# Side-chain changes in a minibinder against molybdopterin molybdotransferase

This site on molybdopterin molybdotransferase from Rhabditida mixes nonpolar helical side chains with glycine-containing loops, hydroxyl groups and charges of both signs. A binder has to cover the greasy parts while compensating any polar groups it takes out of water.

Target sequence: MNANFKIISVSDSSHAGTRVDESGPKLVELVDKSLKVNATVNVGSPTVVPDDVKEIRKALLEKCKNSDVIITTGGTGFSKRDVTPEATLEVIERRCNGMEIAMHTGSLKVTPMAALSRAIVGIRGGTLIINMPGSVKAVKECWEILEPVLNHALDLLKDTDDGSQHQRMK

Starting minibinder, 77 residues: GTKDLLYQAEYAIWMGDDAAGKAMPLAEDLVEIVRGSPDYERQFDELYDRYEELIREFAAKGNPAAQNLVRRMDARR

Here is the predicted structure of the unmutated complex.
């Protein structure tokens, strides 16, 4: 099946225009070129939002309506302004502990600094929401870890929604 | 010490830490020096000279690694 992806870059400096967002565009490229996931990235550049709980939550809620997967990049560390996981917890209905463990375990093999990531993975309705760190290197690593299971995870989520949608057609 | 500063640099780079701000070039230069030379301590004086004002700003804001580094370099004169 073809899955719609939305990429959200969380960065005060990229939102203000004082730094060029690099990890968001890298994720768009990784998703677009994937041979393992049948994916379409939603039209346009990644959406850039500041490190603010209300702005992140608003973007997540808006994009859940038209996306099968939302990937955020940035705001997952220990800084006072790092609030992406908290905004994400306000949106998700179920936590994906297994995908979180896979991502963190894989990243720890690359750097001990991955122990300081607070990234989470969760589900709202039929949408999978994945937090990633804010660097090009980290998003590539996290994508490669999760990519092998994404197609099947999305099929499972879609089968639940298709059952409900079929009933409504009558 | 030097190892603590390297860990802060590695964190900032991998996490894409927006709070690093002006310190991101320092973090990148530090990691490159450590990767490029087994006796990187000789290159450290040039790094400190290049970024001393920024290092002192972080020390004044309470960064423990920066404070330790300023003390160490002031003692060496």
């Amino acid at each position: 099946m073809n899955a719609n992806f939305k990429i959200i870059s969380v960065s005060d400096s990229s939102h203000a225009g004082t730094r060029v967002d690099e990890s968001g565009p890298k994720l768009v490229e990784l998703v677009d070129k994937s041979l393992k996931v049948n994916a379409t990235v939603n039209v346009g550049s990644p959406t850039v939002v500041p490190d603010d709980v209300k702005e992140i939550r608003k973007a997540l809620l808006e994009k859940c309506k038209n996306s099968d997967v939302i990937i955020t990049t940035g705001g997952t560390g220990f800084s006072k302004r790092d609030v992406t996981p908290e905004a994400t917890l306000e949106v998700i209905e179920r936590r994906c502990n297994g995908m979180e463990i896979a991502m963190h375990t894989g990243s720890l093999k690359v750097t001990p600094m991955a122990a300081l990531s607070r990234a989470i993975v969760g589900i709202r309705g039929g949408t999978l929401i994945i937090n990633m760190p804010g660097s090009v290197k980290a998003v590539k690593e996290c994508w490669e870890i999760l990519e092998p299971v994404l197609n099947h995870a999305l099929d499972l989520l879609k089968d639940t929604d298709d059952g409900s949608q079929h009933q409504r057609m009558k | 010490g030097t190892k603590d500063l390297l860990y802060q640099a590695e964190y900032a780079i991998w996490m894409g830490d927006d709070a690093a701000g002006k310190a991101m070039p320092l973090a990148e230069d530090l990691v490159e020096i450590v990767r490029g030379s087994p006796d990187y301590e000789r290159q450290f004086d040039e790094l400190y000279d290049r970024y001393e004002e920024l290092i002192r700003e972080f020390a004044a804001k309470g960064n423990p690694a920066a404070q330790n580094l300023v003390r160490r370099m002031d003692a060496r004169r």

All structures and effects here were computed, and none was measured experimentally. Each mutant was built on the best design up to that point, the working design, and compared with it. Every change was in the binder.

## Y7N

Relative to the start, Y7N strengthened the predicted association with the target. The starting design had no reliable binding pose, whereas this mutant settled with N7, in helix 1, against target M113. The smaller side chain may have fitted where tyrosine could not, although there were no trustworthy earlier contacts to compare. This became the working design.

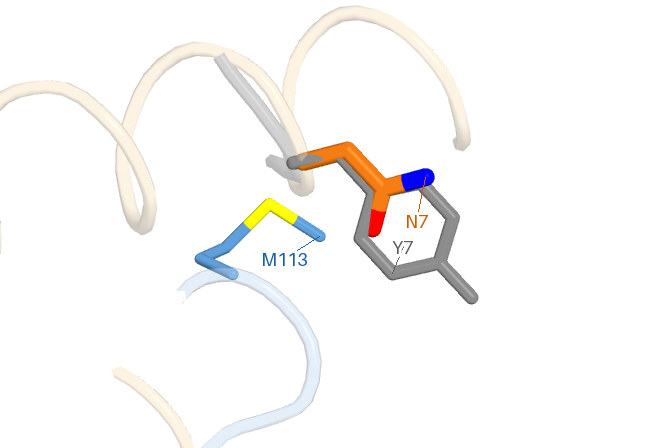
Y7N beside target M113, with the old side chain in gray, the new one in orange and the target in blue. Dashes in these pictures mark polar contacts in a single prediction; the text counts only contacts that most of the models share.

## Y11S+D18H

Y11S+D18H made for a far worse predicted binder, one that could not be placed with confidence. Binder Y11, in helix 1, had hydrogen-bonded to the backbone of target F78 and covered M113 and L116. Binder D18, in helix 2, had hydrogen-bonded to target S11, S13 and the D12 backbone, despite lying near target D51. Serine lacks tyrosine's reach and histidine lacks aspartate's negative charge, so either change could have been responsible.

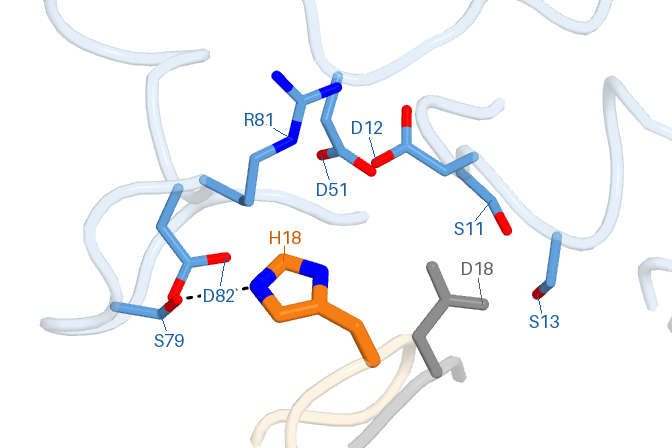
D18H with target S11, D12, S13, D51 and neighbouring residues.

## M15L+K61T

M15L+K61T yielded a much looser binder in the prediction, with no dependable pose. Binder M15, at the end of helix 1, had rested against target G77, L116 and S117, with a main-chain hydrogen bond to G134. Binder K61, in helix 3, had lain against target E22. Branched leucine may have fitted less well than flexible methionine, and threonine gave up lysine's length and charge, but these effects were not separated.

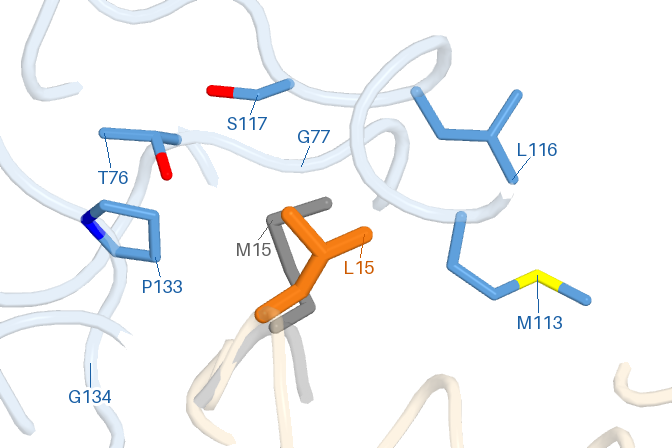
M15L among target residues including G77, L116, S117 and G134.

## W14F+M15F+F58E

The W14F+M15F+F58E mutant was predicted to perform worse than the working design. Binder W14, in helix 1, had spanned target S107, T111, A114, S117, P133 and A138 and hydrogen-bonded to E141. Phenylalanine, smaller and without a ring NH, kept most of that packing but lost S117 and the E141 bond. Binder F15 added contact with target T76, while F58E, in helix 3, gave up a glancing contact with target R19. This mutant alone could not show which change mattered.

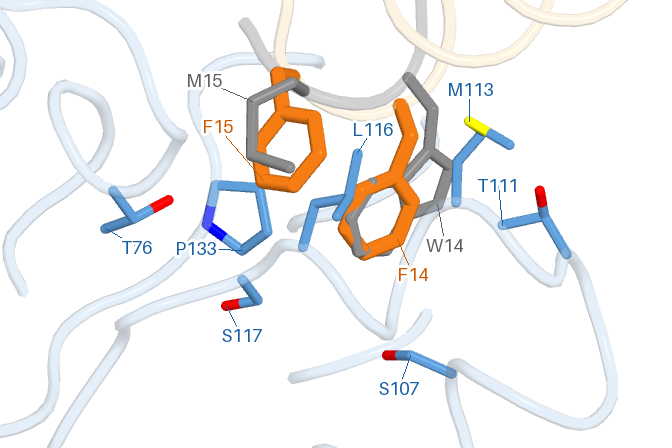
W14F and M15F with target residues including T76, S107, T111, S117 and P133.

## E10D

Relative to the working design, E10D made the modelled interaction weaker. Both acids at this helix 1 position hydrogen-bonded to target T111 and touched M113, so the local contacts did not explain the drop. Farther away, binder D17 lost its main-chain bond to target G134, perhaps because the shorter aspartate shifted how the binder sat.

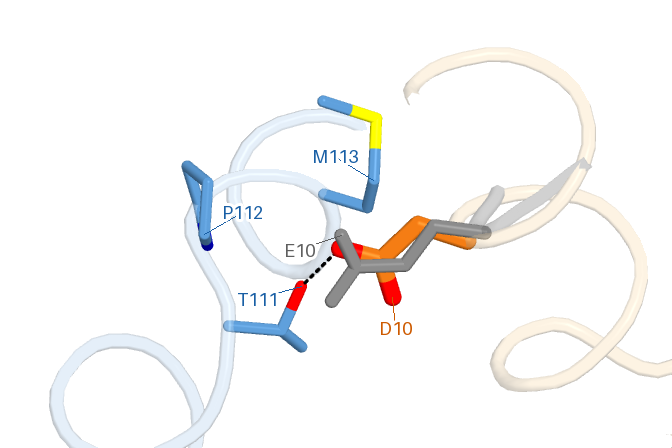
E10D beside target T111, P112 and M113.

## M15F+F58E

With M15F+F58E, the binder was predicted to hold the target about as tightly, and the working design stayed unchanged. Binder F15 spread onto target T76, M113 and P133 but lost the backbone bond to G134, while binder E58 sat near the similarly charged target E22. Gains and costs may have cancelled.

The earlier triple mutant differed only by W14F, which implicated that change in its decline. Binder W14 lost its bond to target E141 here too, so the larger ring probably mattered more than that hydrogen bond.

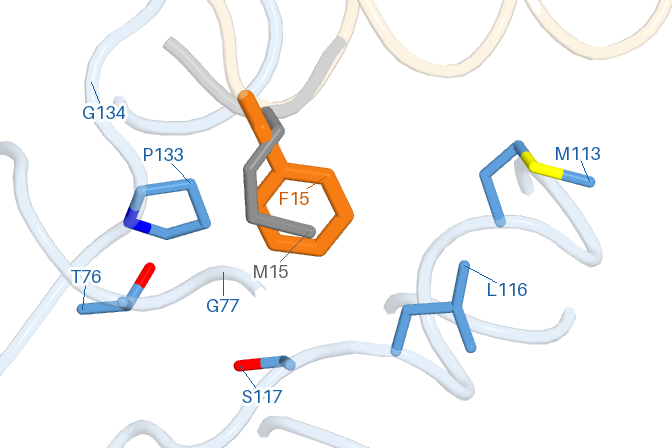
M15F among target residues including T76, M113, L116 and P133.

## K61D

K61D weakened the computed association and left the pose uncertain. The lysine had leaned on target E22, and aspartate would put a short, negative side chain near that acid. Lost contact and charge repulsion were both plausible causes.

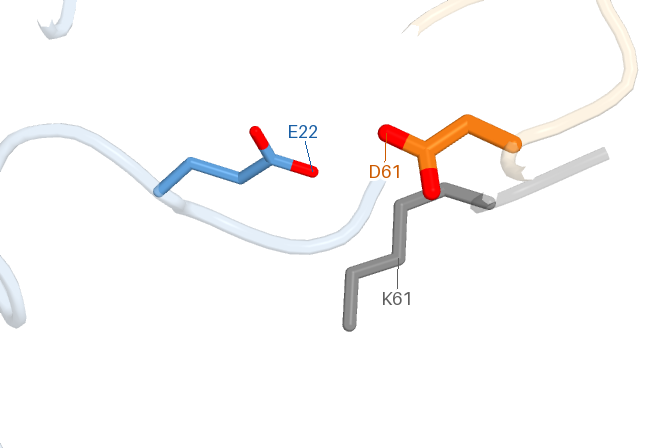
K61D near target E22, with the mutant overlaid on the earlier design's pose.

## Y51L+F58K

Y51L+F58K made for a much worse binder in the modelling, without a credible pose. In helix 3, binder Y51 had packed against target K137, and F58 had grazed target R19. Leucine removed an aromatic face suited to lysine, and the new K58 may have been repelled by the arginine. Neither change was tested alone.

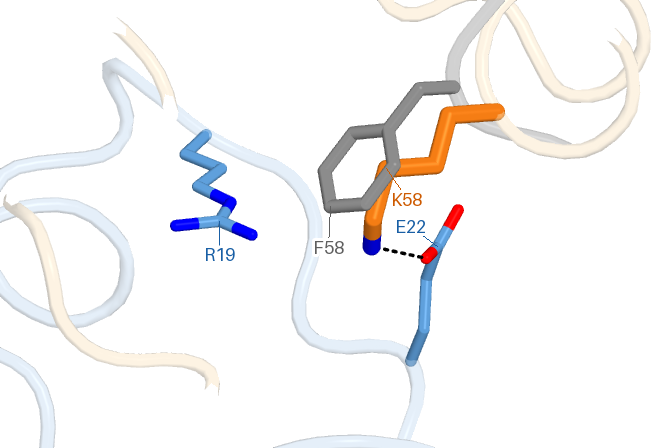
F58K with target R19 and E22.

## D18H+Y51Q+K61R

D18H+Y51Q+K61R yielded a far looser predicted binder, whose position on the target was unresolved. The changes altered the acid that had bonded to target S11, D12 and S13, the ring against target K137, and the lysine beside target E22. Arginine preserved the charge, and D18H had appeared in another poor mutant, but that only made the histidine a suspect.

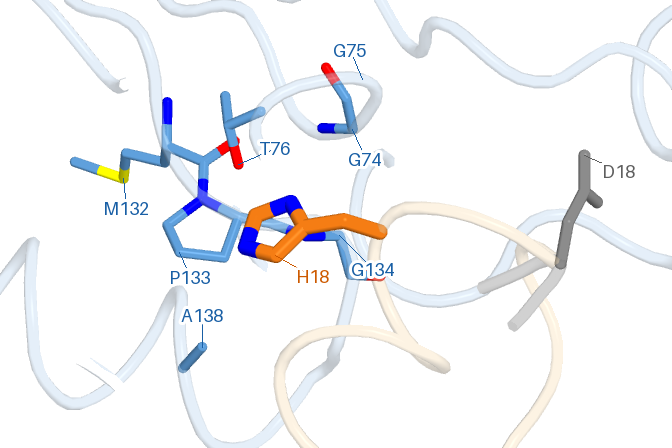
D18H overlaid on the earlier design's pose, with target residues including G75, T76, P133 and G134.

## W14Y+M15I+G16T

The W14Y+M15I+G16T mutant performed far worse than the working design in the calculation, and no reliable complex emerged. Binder W14 and M15 had supplied broad packing and backbone bonds to target S135 and G134, which binder G16 skimmed from the following loop. A smaller ring followed by two beta-branched residues could have disturbed both the packing and the turn out of helix 1.

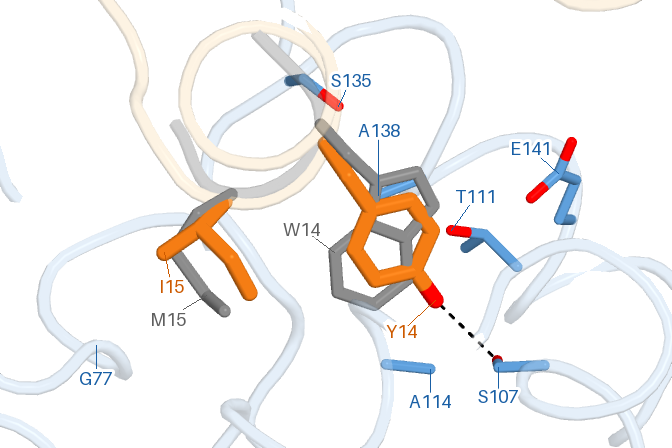
W14Y and M15I with target residues including G77, A114, S135 and E141.

## G16S+L54T

G16S+L54T made the predicted interaction far stronger, and both changes were carried forward. Binder S16 only brushed target G134 and S135, as glycine had, and position 54 in helix 3 traded faint contact with target S135 and V136 for faint contact with K137.

The new interactions came from binder D17, which settled against target S135, bonded to the V136 backbone and no longer sat close to target D21. Binder D18 lost its bond to target S11. One or both changes probably helped indirectly, by adjusting how the start of helix 2 met the target.

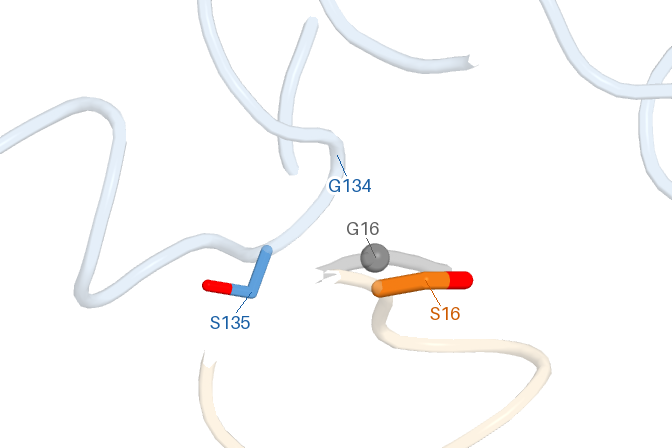
G16S beside target G134 and S135.

## M15N

With M15N, the binder was expected to bind much less tightly. Asparagine kept the main-chain bond to target G134 but lost methionine's packing against G77 and S117. Binder D17 also let go of target G134 and S135. Since phenylalanine had been tolerated alongside F58E, this position seemed to need nonpolar bulk, which a short amide could not supply.

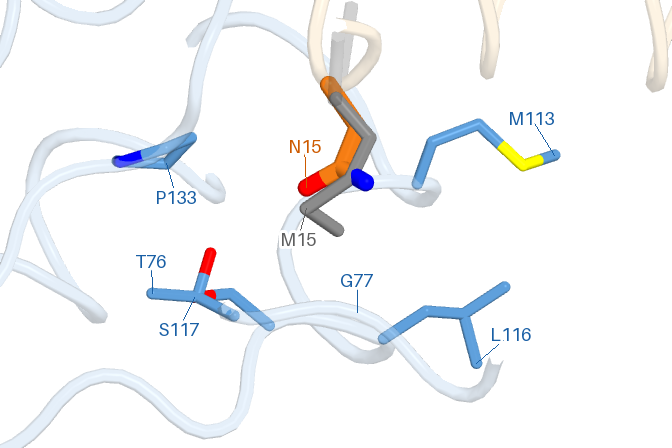
M15N among target residues including G77, L116 and S117.

## S16N+D18L+Y51S

S16N+D18L+Y51S greatly weakened the modelled association, leaving no convincing pose. By now binder D18 formed a salt bridge with target R19 as well as a hydrogen bond to S13, and a leucine side chain can make neither. Y51S removed the ring beside target K137, and S16N enlarged a loop residue close to the target. Any of these could have contributed.

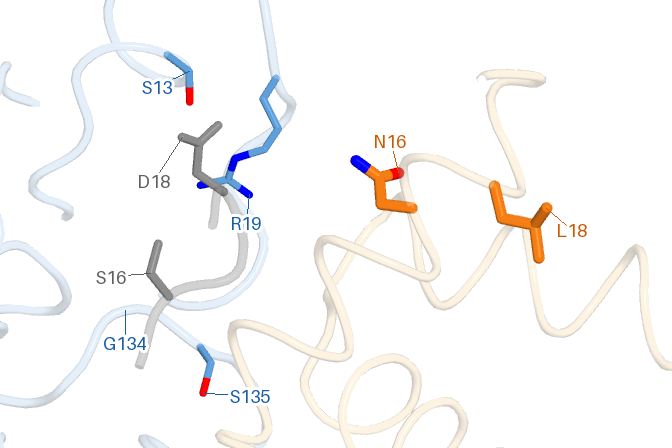
D18L and S16N overlaid on the earlier design's pose, with target S13, R19, G134 and S135.

## E10T+D18Q+K61R

E10T+D18Q+K61R made for a far worse computed binder that could not be reliably positioned. Binder E10 had hydrogen-bonded to target T111, while binder D18 and K61 had formed salt bridges with target R19 and E22, respectively. Neutralizing position 18 was a plausible cost, though threonine's short reach and arginine's different shape could also have mattered.

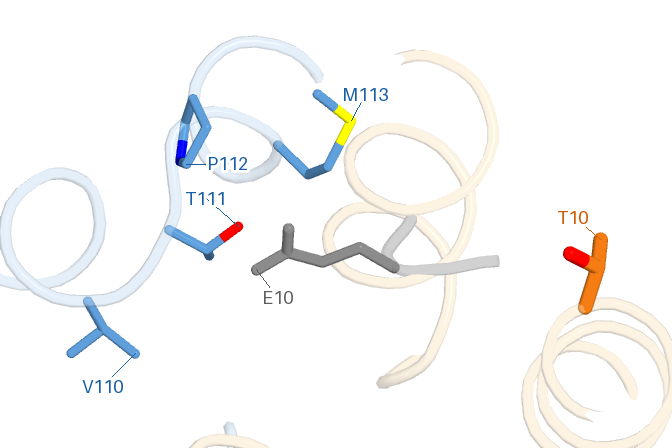
E10T overlaid on the earlier design's pose, with target V110, T111, P112 and M113.

## E10D+S37N+Y40L

E10D+S37N+Y40L yielded a tighter predicted binder and became the working design. Binder D10 kept glutamate's contacts with target T111 and M113. Neither loop position 37 nor helix 3 position 40 touched the target consistently, before or after. However, binder R50 gained a hydrogen bond to the backbone of target V110 and packing against T111.

E10D alone had hurt an earlier working design, so the gain probably depended on its companions or on the G16S+L54T background. The contacts did not reveal which.

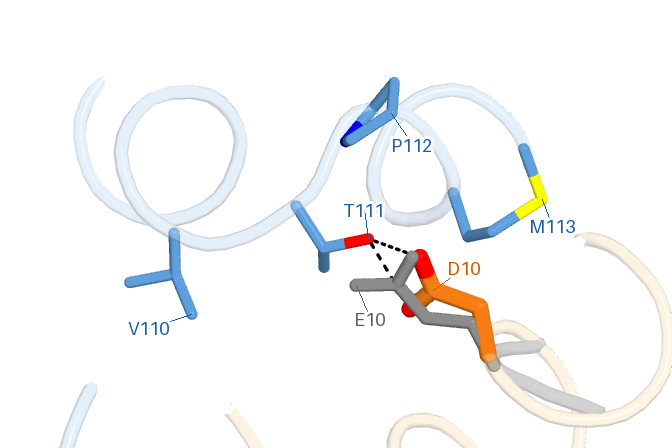
E10D with target V110, T111, P112 and M113.

## Y11E+D18N+F58Y

The Y11E+D18N+F58Y mutant was computed to perform worse than the working design. Binder E11 still touched target M113 but lost tyrosine's contact with L116 and its bond to the F78 backbone. Binder N18 stayed against target R19 without the salt bridge or the S13 bond. Position 58 made no lasting contact with either ring, so the other two changes were the likelier causes.

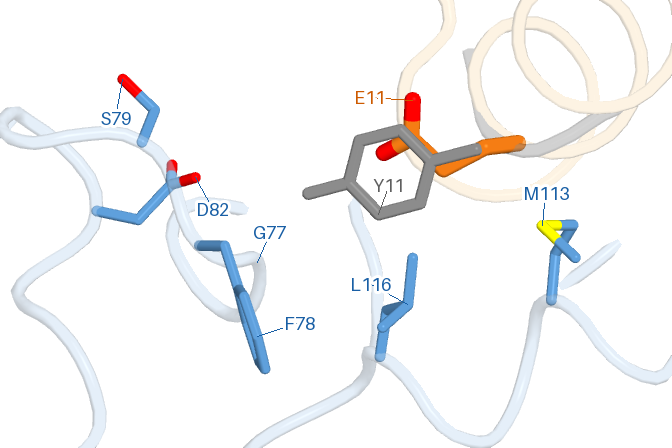
Y11E with target residues including F78, D82, M113 and L116.

## M15E+S16Q

M15E+S16Q made the predicted interaction far weaker. Binder E15 gained hydrogen bonds to target T76 and the G77 backbone, but gave up methionine's packing and brought a negative charge near target D82. The new bonds probably could not repay that repulsion and the cost of dehydrating a carboxylate. Binder Q16 remained in marginal contact, while D17 shifted from target G134 and S135 toward S11 and R19.

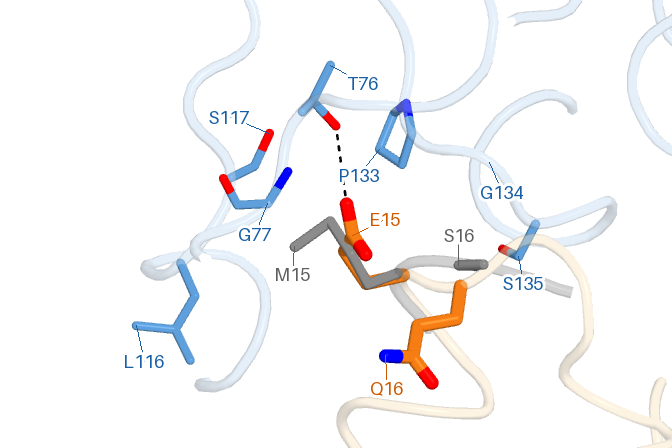
M15E and S16Q with target residues including T76, G77, G134 and S135.

## D18N+R50Y

With D18N+R50Y, the binder was predicted to bind much less tightly. Binder N18 again lost the bond to target S13 and the salt bridge with R19. In helix 3, Y50 kept arginine's packing against target V110 and T111 and added bonds to K137 and E141, but lost the bond to the V110 backbone. The additions apparently did not offset the losses, though each change's share remained unknown.

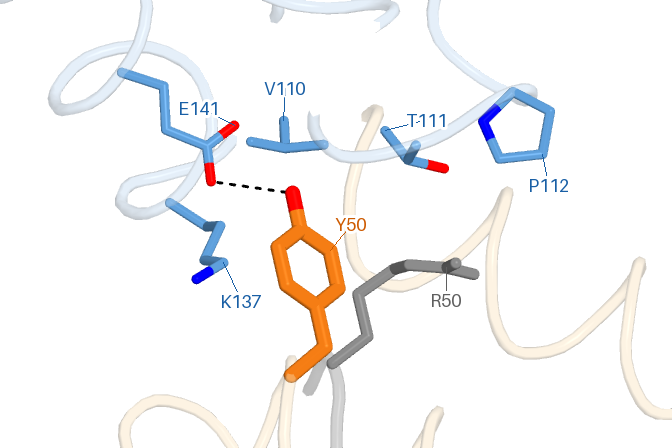
R50Y with target V110, T111, P112, K137 and E141.

## What the predictions favored

The best design overall came from the E10D+S37N+Y40L mutant and carried Y7N+E10D+G16S+S37N+Y40L+L54T relative to the start. It was predicted to bind far better than the start, with a confidently modelled interface.

Final sequence: GTKDLLNQADYAIWMSDDAAGKAMPLAEDLVEIVRGNPDLERQFDELYDRYEETIREFAAKGNPAAQNLVRRMDARR

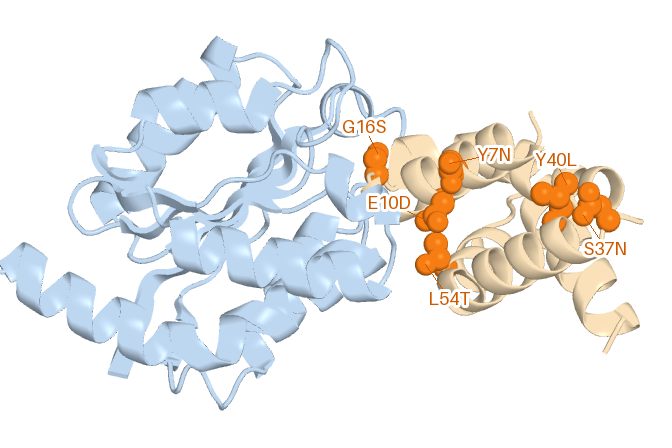
The final complex, with the target pale blue, the binder pale orange and side chains that differ from the start as orange spheres.

Binder helix 1 carried the central packing. The predictions favored asparagine over tyrosine at 7, beside target M113, and an acid at 10 for target T111, with the better length apparently depending on context. They also favored tyrosine at 11 for the target F78 backbone, tryptophan's broad ring at 14, and methionine or possibly phenylalanine at 15, against target G77 and S117.

Around that core, the preferred binder had serine at 16 together with threonine at 54, and D17 against the target stretch from G134 to V136. Binder D18 and K61 complemented the charges of target R19 and E22, binder R50 reached the backbone of target V110, and binder Y51 lay against target K137.

The clearest things to avoid were a short polar residue at 15, an acid at 61 and a smaller ring at 14. On the weaker evidence of combined changes, the predictions also disfavored an acid or a branched aliphatic residue at 15, loss of the charge at 18, and removal of the tyrosines at 11 and 51.